The target is a bacterial beta-hydroxyacyl-ACP dehydratase.

Target sequence: MRFVFVDRVLDLEPGRAIETIKSVSASEDVFADHFPGFPILPGALIVEAFDQAARLLIAESHGFMRGGRLVRLTRAAFRRFVRPGDQLRVRCERRGEGWTVVAGATVDGERVATATLEYALEDGPADGFAGLARELRSVPAALARRVPA

Starting antibody Fv, numbered sequentially along each chain: VH: QVQLVQSGAEVKKPGSSVKVSCKASGGTIETLLIGWVRQAPGQGLEWVGSVFPIIGKTNYARKFQGRVTITADKSSNIAYMELTSLRFEDTAVYYCARLEMRIDFGKPPRIYYTIDVWGQGTTVTVSS VL: QSALTQPPSASGSPGQSVTISCTGTYNDLGDGQSVSWYQQHAGKVPKLMIFETTERASGVPDRFSGSKSGNTASLTVSGLQAEDEADYYCSSWDETLKEFVFGGGTKLTVL

Folding the sequences together gives this model.
Amino acid sequence: MRFVFVDRVLDLEPGRAIETIKSVSASEDVFADHFPGFPILPGALIVEAFDQAARLLIAESHGFMRGGRLVRLTRAAFRRFVRPGDQLRVRCERRGEGWTVVAGATVDGERVATATLEYALEDGPADGFAGLARELRSVPAALARRVPA
Amino acid sequence: QVQLVQSGAEVKKPGSSVKVSCKASGGTIETLLIGWVRQAPGQGLEWVGSVFPIIGKTNYARKFQGRVTITADKSSNIAYMELTSLRFEDTAVYYCARLEMRIDFGKPPRIYYTIDVWGQGTTVTVSS
Amino acid sequence: QSALTQPPSASGSPGQSVTISCTGTYNDLGDGQSVSWYQQHAGKVPKLMIFETTERASGVPDRFSGSKSGNTASLTVSGLQAEDEADYYCSSWDETLKEFVFGGGTKLTVL
């Protein structure tokens, strides 16, 4: 799995929460003239950032022996657009005893999006997440860069 | 947090115009979707229109088409609603609002909007 | 005149339940149309209570619930409290017209 919407893991509390950061690039398709003036496309990319952060939390929480499969998306809201150069800070928190994750994104302290993501657990090794998780956690926030694909 | 602070109350004569301002703080108006809603005394909520400054789009409720202009000035971080040819029935509280775009992931997925931040309201009284 | 029809008033005693209806003029709320509910206390700005027909906004007590059956949405307030006395508005978004459609409002009185 490719984590193109997670540049760095800022915090990770197994079984509870993860916080990540993504630098929004001018090369992202959202800033091409493909859908000029339509906000849905930026929202979809933020939701992918939520999903990637949540799946990393789930894998870490299960020693990378189980992963999450997204089965439901609800409560998706987008309060503003993001622009090239924005630092998208994502926080995902587990709610309840299952794997329901409440996700939010901020830019410069301003809330830009929220969603609720529900996951089914799947058995099987998630070892690829383990290597990537360690790499993403080792990069200081001030020096964070986009992780190569 | 985004806050919306509106200009003060206005008393206007029939046939004149009013321009209500809405200053954003804790956010940049250019990246927001700003809407306007009014409420006449003892009446319900009524949609006026919206501006999407980053894409340069406005949408006006059919009732106000031709009488309303909604703009945003990113340098001052202020949105405006101007209503012309005022009538007695235009007496109302005018709210600016930040709209949230929402996605219902049903089949097919649907976009809709809700209002999560309201300005304090601007009372416009039209009287002779 | 796309409209959402609400009863003009509703009432209940503390601890009881009250349901406020919101009906489209045509099948405006059918076909998966999302409904929102706003609460407005006298002299205050409206507050979002329910979105996506059934979802509570952050900080809204679970005694507020939304539902929809066919072309009629409902807001149910259980365990009524004095502070629930307010005007309640249903709303939907008309994507064709790019407009909010509000119901006429229901004044909820707690007896």

All structures here, and all verdicts on whether a mutation strengthens, weakens or preserves binding, are computed rather than measured.

## Step 1: Two tyrosines

What does heavy T31Y/I103Y do to the starting design?

It is predicted to impair binding and is dropped. In CDR-H1, heavy Tyr31 keeps threonine's contacts with target Arg80, Phe81 and Arg83, adding a hydrogen bond to Arg83. In CDR-H3, heavy Ile103 makes a backbone hydrogen bond with target Ala76 and rests against target Phe78, whereas tyrosine only grazes both. That loss may outweigh the gain, though neither mutation is tested alone.

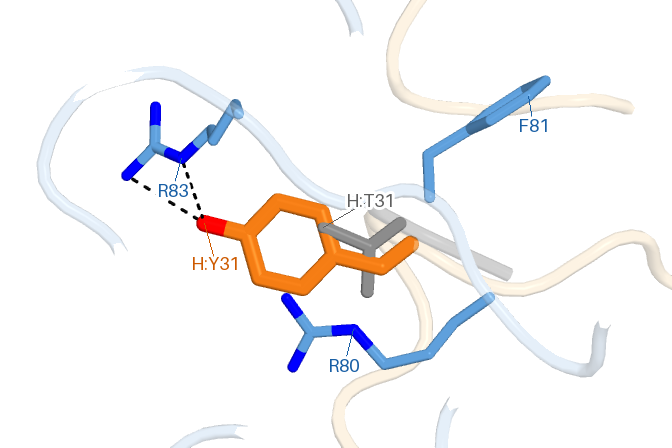
Heavy T31Y beside target Arg80, Phe81 and Arg83, with the old side chain gray, the new one orange and target residues blue. Throughout, dashed lines are the polar contacts of just the one model drawn; the text follows the consensus of the predictions, so the two can differ.

## Step 2: A shorter acid

Heavy E100D shortens a CDR-H3 side chain but keeps its charge. How does it fare?

It is predicted to be severely damaging and is discarded. Heavy Glu100 lies against target Arg79 and forms a salt bridge with it; with aspartate, the antibody cannot be placed reliably. Charge alone seems insufficient without glutamate's reach.

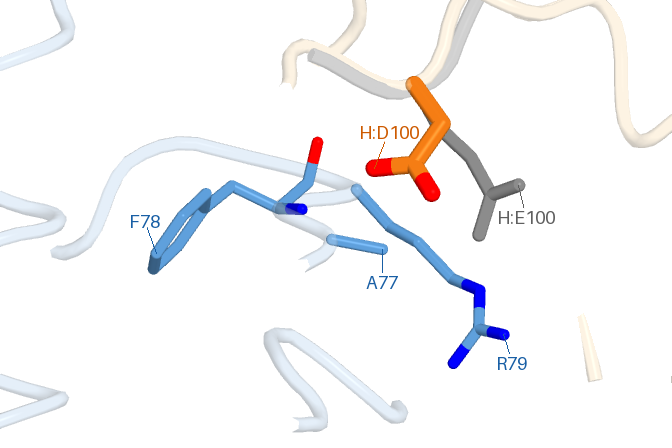
Heavy E100D, overlaid on the earlier pose, near target Ala77, Phe78 and Arg79.

## Step 3: One carbon fewer

What follows when heavy I54V trims a CDR-H2 side chain?

The mutation is predicted to be tolerated, but is not kept. Heavy Ile54 touches target Phe81 and Arg83, while valine reaches only Phe81. The antibody shifts, and heavy Glu30 loses its salt bridge to target Arg83, suggesting that these Arg83 contacts are dispensable.

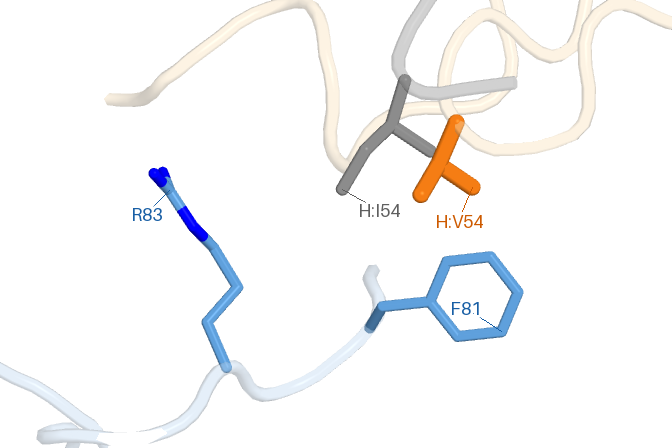
Heavy I54V with target Phe81 and Arg83.

## Step 4: A small polar residue

How does heavy E100S compare with the running best, still the starting design?

It is predicted to impair binding greatly, so glutamate stays. Serine lacks the charge and length with which heavy Glu100 engages target Arg79, and no dependable binding arrangement emerges. Together with aspartate, this points to a need for a long acidic side chain.

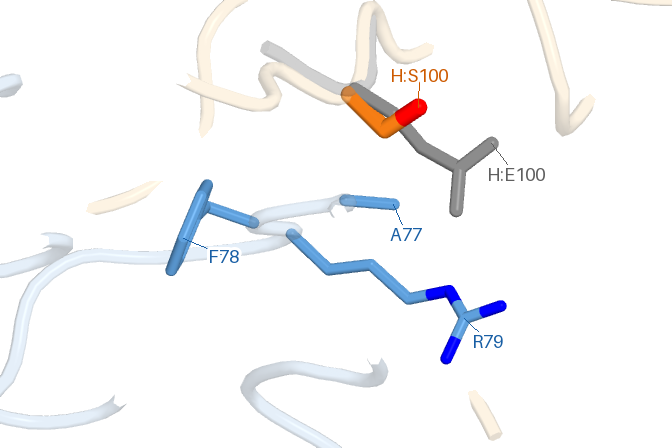
Heavy E100S, superimposed on the earlier pose, beside target Ala77, Phe78 and Arg79.

## Step 5: Moving a branch

What is the effect of exchanging isomers with heavy I103L?

Predicted binding is essentially unchanged, and isoleucine stays. Leucine still rests against target Phe78, although the backbone hydrogen bond to target Ala76 disappears. A similarly sized aliphatic residue appears adequate even without that bond.

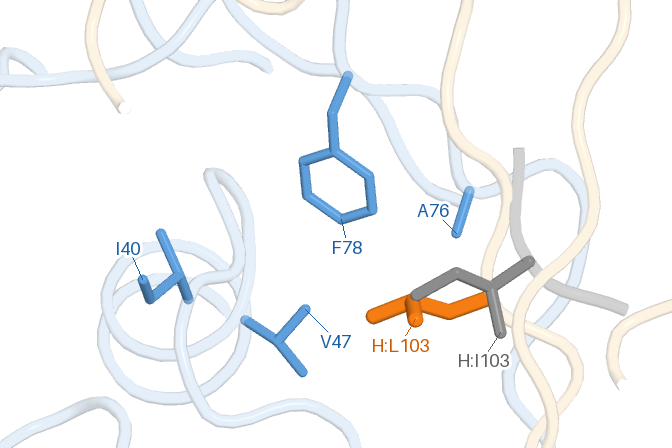
Heavy I103L among target Ile40, Val47, Ala76 and Phe78.

## Step 6: Two phenylalanines

Heavy I55F/M101F adds aromatic rings to CDR-H2 and CDR-H3. What happens?

The pair is predicted to be highly damaging and is rejected. Heavy Ile55 has no consistent target contact, but heavy Met101 nestles against target Ile40 and Phe78 and hydrogen-bonds to the latter's backbone. The variant has no trustworthy modelled position. A rigid ring may fit poorly where flexible methionine sits, though either mutation could be responsible.

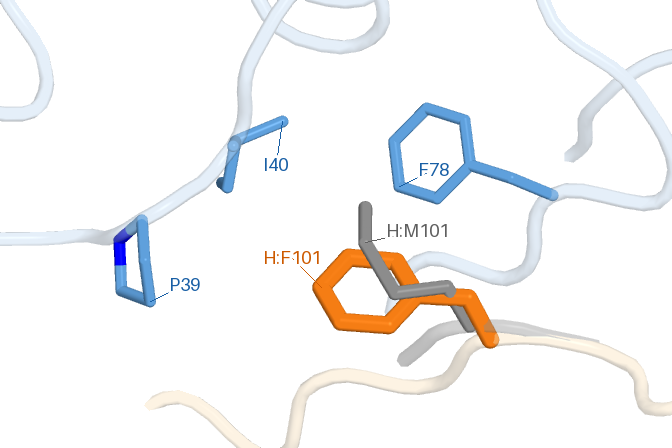
Heavy M101F with target Pro39, Ile40 and Phe78.

## Step 7: A more polar loop

How does the design respond to heavy F52N/I55H in CDR-H2?

The pair is predicted to be tolerated, without displacing the running best. Heavy Phe52 leans on target Pro39 and Phe81, whereas asparagine only brushes target Asp33 and Phe81. Heavy His55 also makes a faint new contact with target Asp33, and the antibody shifts. The contacts do not explain why losing the ring costs so little.

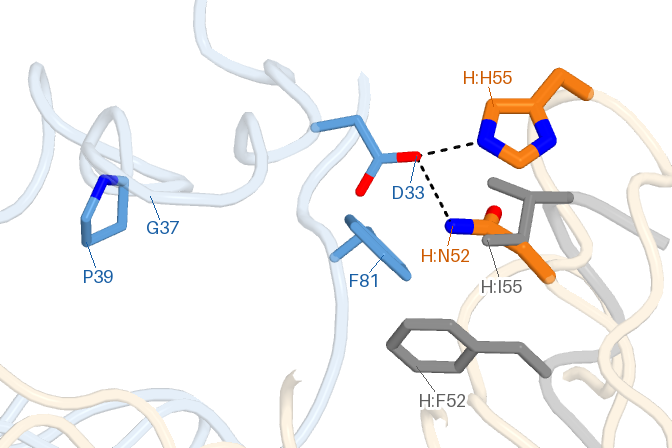
Heavy F52N/I55H near target Asp33, Gly37, Pro39 and Phe81.

## Step 8: An unbranched side chain

What does heavy L33M, in CDR-H1, bring?

It is predicted to improve binding greatly and becomes the running best. Heavy Leu33 makes no lasting target contact, but methionine reaches target Arg79 and Phe81. Its longer, flexible chain probably fits against the arginine's hydrocarbon stem and the aromatic ring. Heavy Ile55 also gains contact with target Phe81. The predicted gain comes despite losing the backbone bond from heavy Ile103 to target Ala76 and the packing of light Glu55 against target Arg75.

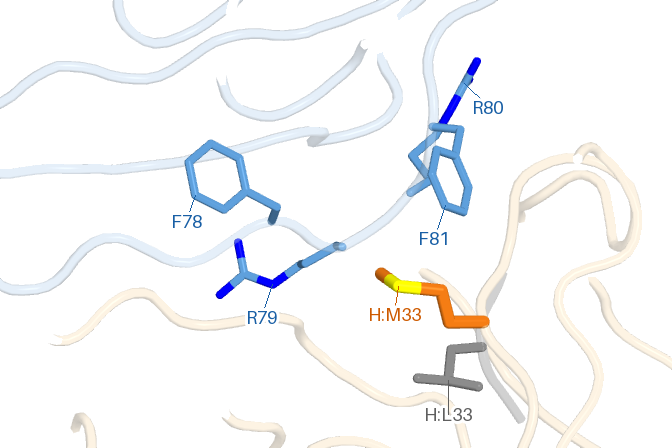
Heavy L33M alongside target Phe78, Arg79, Arg80 and Phe81.

## Step 9: Exchanging polarities

With heavy Met33 in place, how does heavy T28V/F105R fare?

It is predicted to impair binding severely and is dropped. Heavy Thr28 in CDR-H1 only skims target Glu110, while heavy Phe105 in CDR-H3 sits against target Leu73 and Ala76. The variant cannot be positioned with confidence. Putting a charge on that nonpolar patch is a plausible cause, but the mutations are not separated.

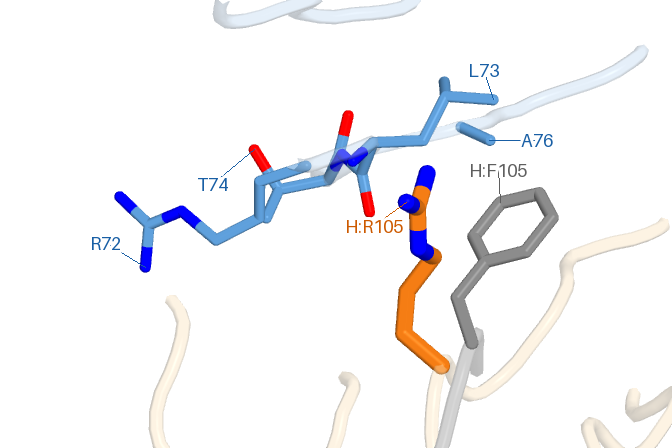
Heavy F105R, laid over the earlier pose, with target Arg72, Leu73, Thr74 and Ala76.

## Step 10: Two charged residues

What happens when heavy R102H/D104N replaces two charges in CDR-H3?

The pair is predicted to be advantageous and joins heavy L33M in the running best. Heavy His102 touches target Ala77 as arginine does, and heavy Asn104 grazes target Thr74, where aspartate has no regular contact.

Elsewhere, heavy Thr31, Met33 and Ile54 gain packing against target Phe81, Pro42 and Phe31, respectively. Heavy Met101 and Ile103 lose their packing against target Phe78, and light Phe51 leaves target Arg75. The benefit may come from this resettling and cannot be assigned to either mutation.

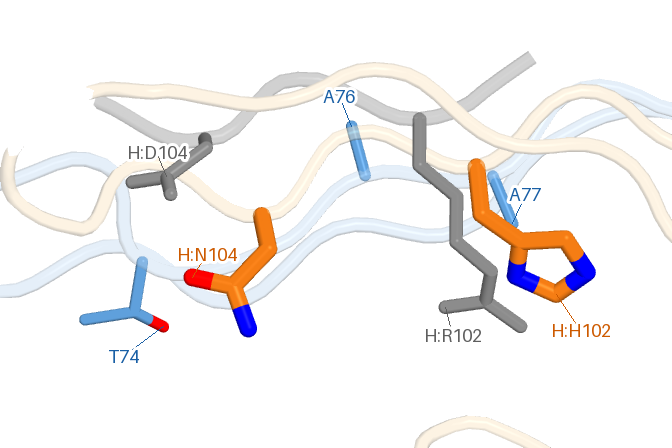
Heavy R102H/D104N beside target Thr74, Ala76 and Ala77.

## Step 11: Hydrophobic exchanges

How does heavy I54M/M101L compare with the new running best?

It is predicted to be tolerated and is not carried forward. Heavy Met54 keeps target Phe81 but trades target Phe31 for Arg83. Heavy Leu101 preserves the backbone bond to target Phe78 while losing methionine's contact with target Pro42. Heavy Met33 and Phe52 also leave target Phe81, so packing here seems able to rearrange at little cost.

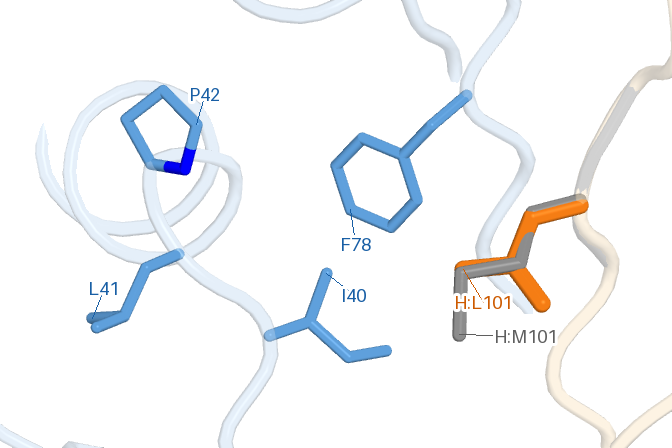
Heavy M101L with target Ile40, Leu41, Pro42 and Phe78.

## Step 12: Replacing a hydroxyl

What does heavy T58I do in CDR-H2?

It is predicted to be neutral, and threonine stays. Neither side chain contacts the target consistently, so the added hydrophobic surface presumably finds no partner.

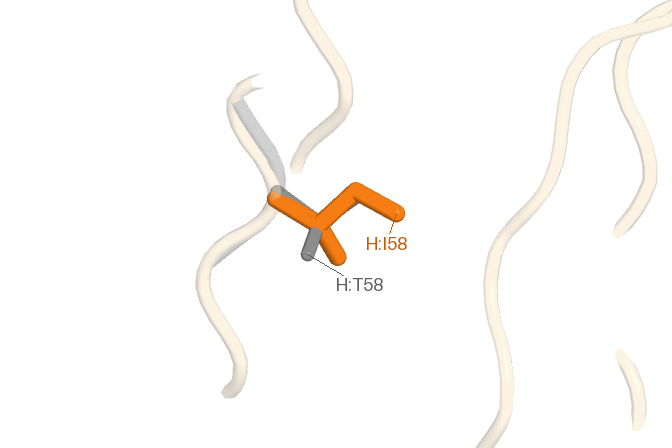
Heavy T58I, with no target residue near enough to show.

## Step 13: Two rings in CDR-H3

What is the result of heavy H102F/F105L?

The pair is predicted to be strongly damaging and is rejected. Heavy Phe102 retains histidine's contact with target Ala77. In the running best, heavy Phe105 spans target Phe38, Leu73, Thr74 and Arg75, with a backbone hydrogen bond to Thr74; leucine keeps only Phe38 and Leu73.

New salt bridges (heavy Glu100 to target Arg111, light Glu52 to target Arg75) and renewed packing of heavy Ile103 against target Phe78 do not compensate. As in step 9, losing the broad ring at heavy position 105 is a likely but unproven cause.

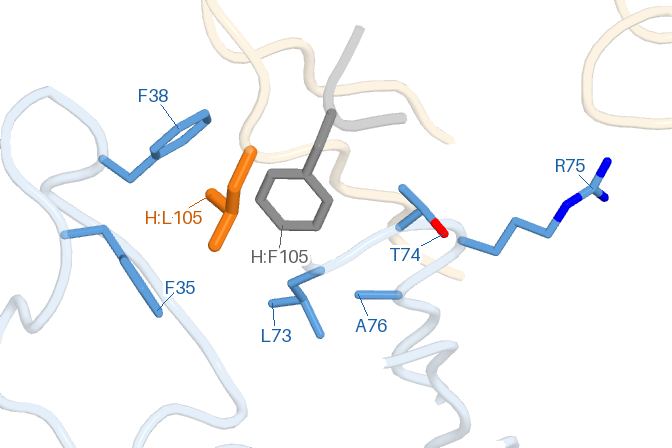
Heavy F105L among target Phe35, Phe38, Leu73, Thr74, Arg75 and Ala76.

## Step 14: An amide and a leucine

How does heavy F52Q/M101L turn out?

It is predicted to impair binding and is set aside. Heavy Gln52 loses phenylalanine's contact with target Phe81, while heavy Leu101 keeps methionine's contacts with target Pro42 and Phe78. Heavy Met33 leaves target Pro42 and Phe81, and heavy Ile54 leaves target Phe31, although heavy Glu100 gains a salt bridge to target Arg111. A loosened hydrophobic cluster may be responsible, but step 7 shows that heavy Phe52 is replaceable in another setting.

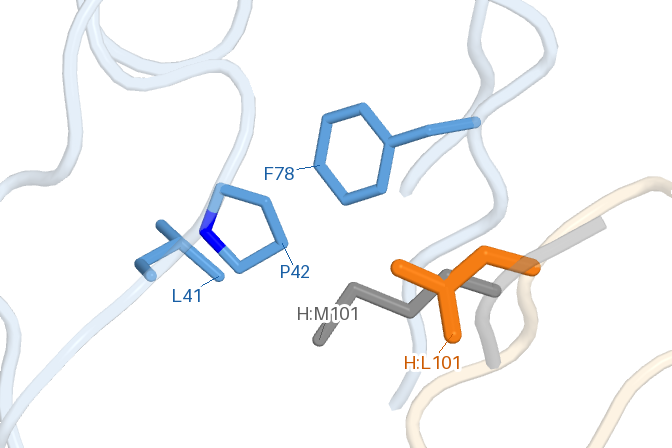
Heavy M101L near target Leu41, Pro42 and Phe78.

## Step 15: Both sides of CDR-H3

What comes of heavy M101L/Y112N?

The pair is predicted to be tolerated, leaving the running best unchanged. Heavy Leu101 retains contact with target Pro42 and the backbone bond to target Phe78, and adds packing against Phe78. Neither tyrosine nor asparagine at heavy position 112 engages the target steadily. Heavy Ile55 and Lys57 reach target Ile40, heavy Phe105 reaches target Phe35, and heavy Glu100 leaves target Ala77. Extra contacts evidently need not strengthen predicted binding.

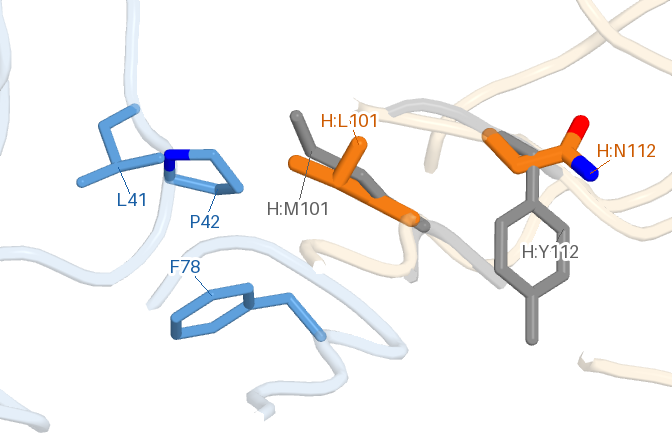
Heavy M101L/Y112N with target Leu41, Pro42 and Phe78.

## What the predictions favor

The best design overall carries heavy L33M/R102H/D104N. It is predicted to bind far better than the start, with a confidently modelled interface.

Final sequence: VH: QVQLVQSGAEVKKPGSSVKVSCKASGGTIETLMIGWVRQAPGQGLEWVGSVFPIIGKTNYARKFQGRVTITADKSSNIAYMELTSLRFEDTAVYYCARLEMHINFGKPPRIYYTIDVWGQGTTVTVSS VL: QSALTQPPSASGSPGQSVTISCTGTYNDLGDGQSVSWYQQHAGKVPKLMIFETTERASGVPDRFSGSKSGNTASLTVSGLQAEDEADYYCSSWDETLKEFVFGGGTKLTVL

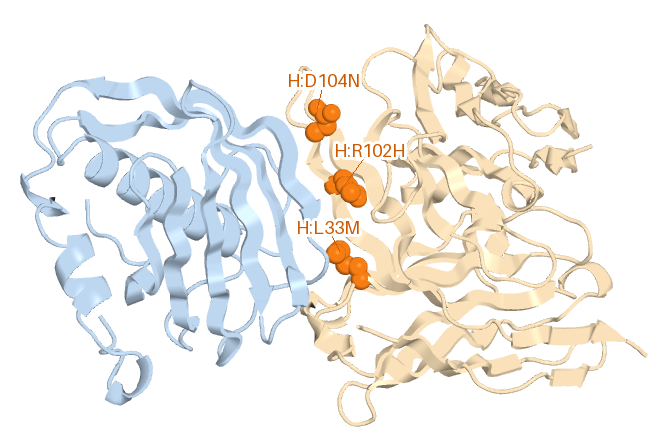
The whole final complex, with the target pale blue, the binder pale orange and the side chains of heavy L33M/R102H/D104N as orange spheres.

The predictions favor a binder that follows the target's strand and loop from Leu73 to Arg83. Heavy Phe105, Ile103, Met101 and Thr31 make backbone hydrogen bonds with target Thr74, Ala76, Phe78 and Phe81, respectively. Acidic residues meet the target's arginines: heavy Glu100 and Asp116 at Arg79, heavy Glu30 at Arg83, and light Glu55 at Arg75.

The clearest preferences are a long acid at heavy position 100 and flexible, hydrophobic methionine at heavy position 33, which joins heavy Phe52, Ile54 and Ile55 around target Phe81. Evidence mostly from paired mutations also favors, in the heavy chain, an aromatic ring at 105, medium-sized nonpolar side chains at 101 and 103, and histidine at 102 together with asparagine at 104.

The predictions argue against shortening heavy Glu100 and, less certainly, against placing bulky rings at heavy positions 101 or 103, replacing heavy Phe105, or loosening much of the hydrophobic cluster at once.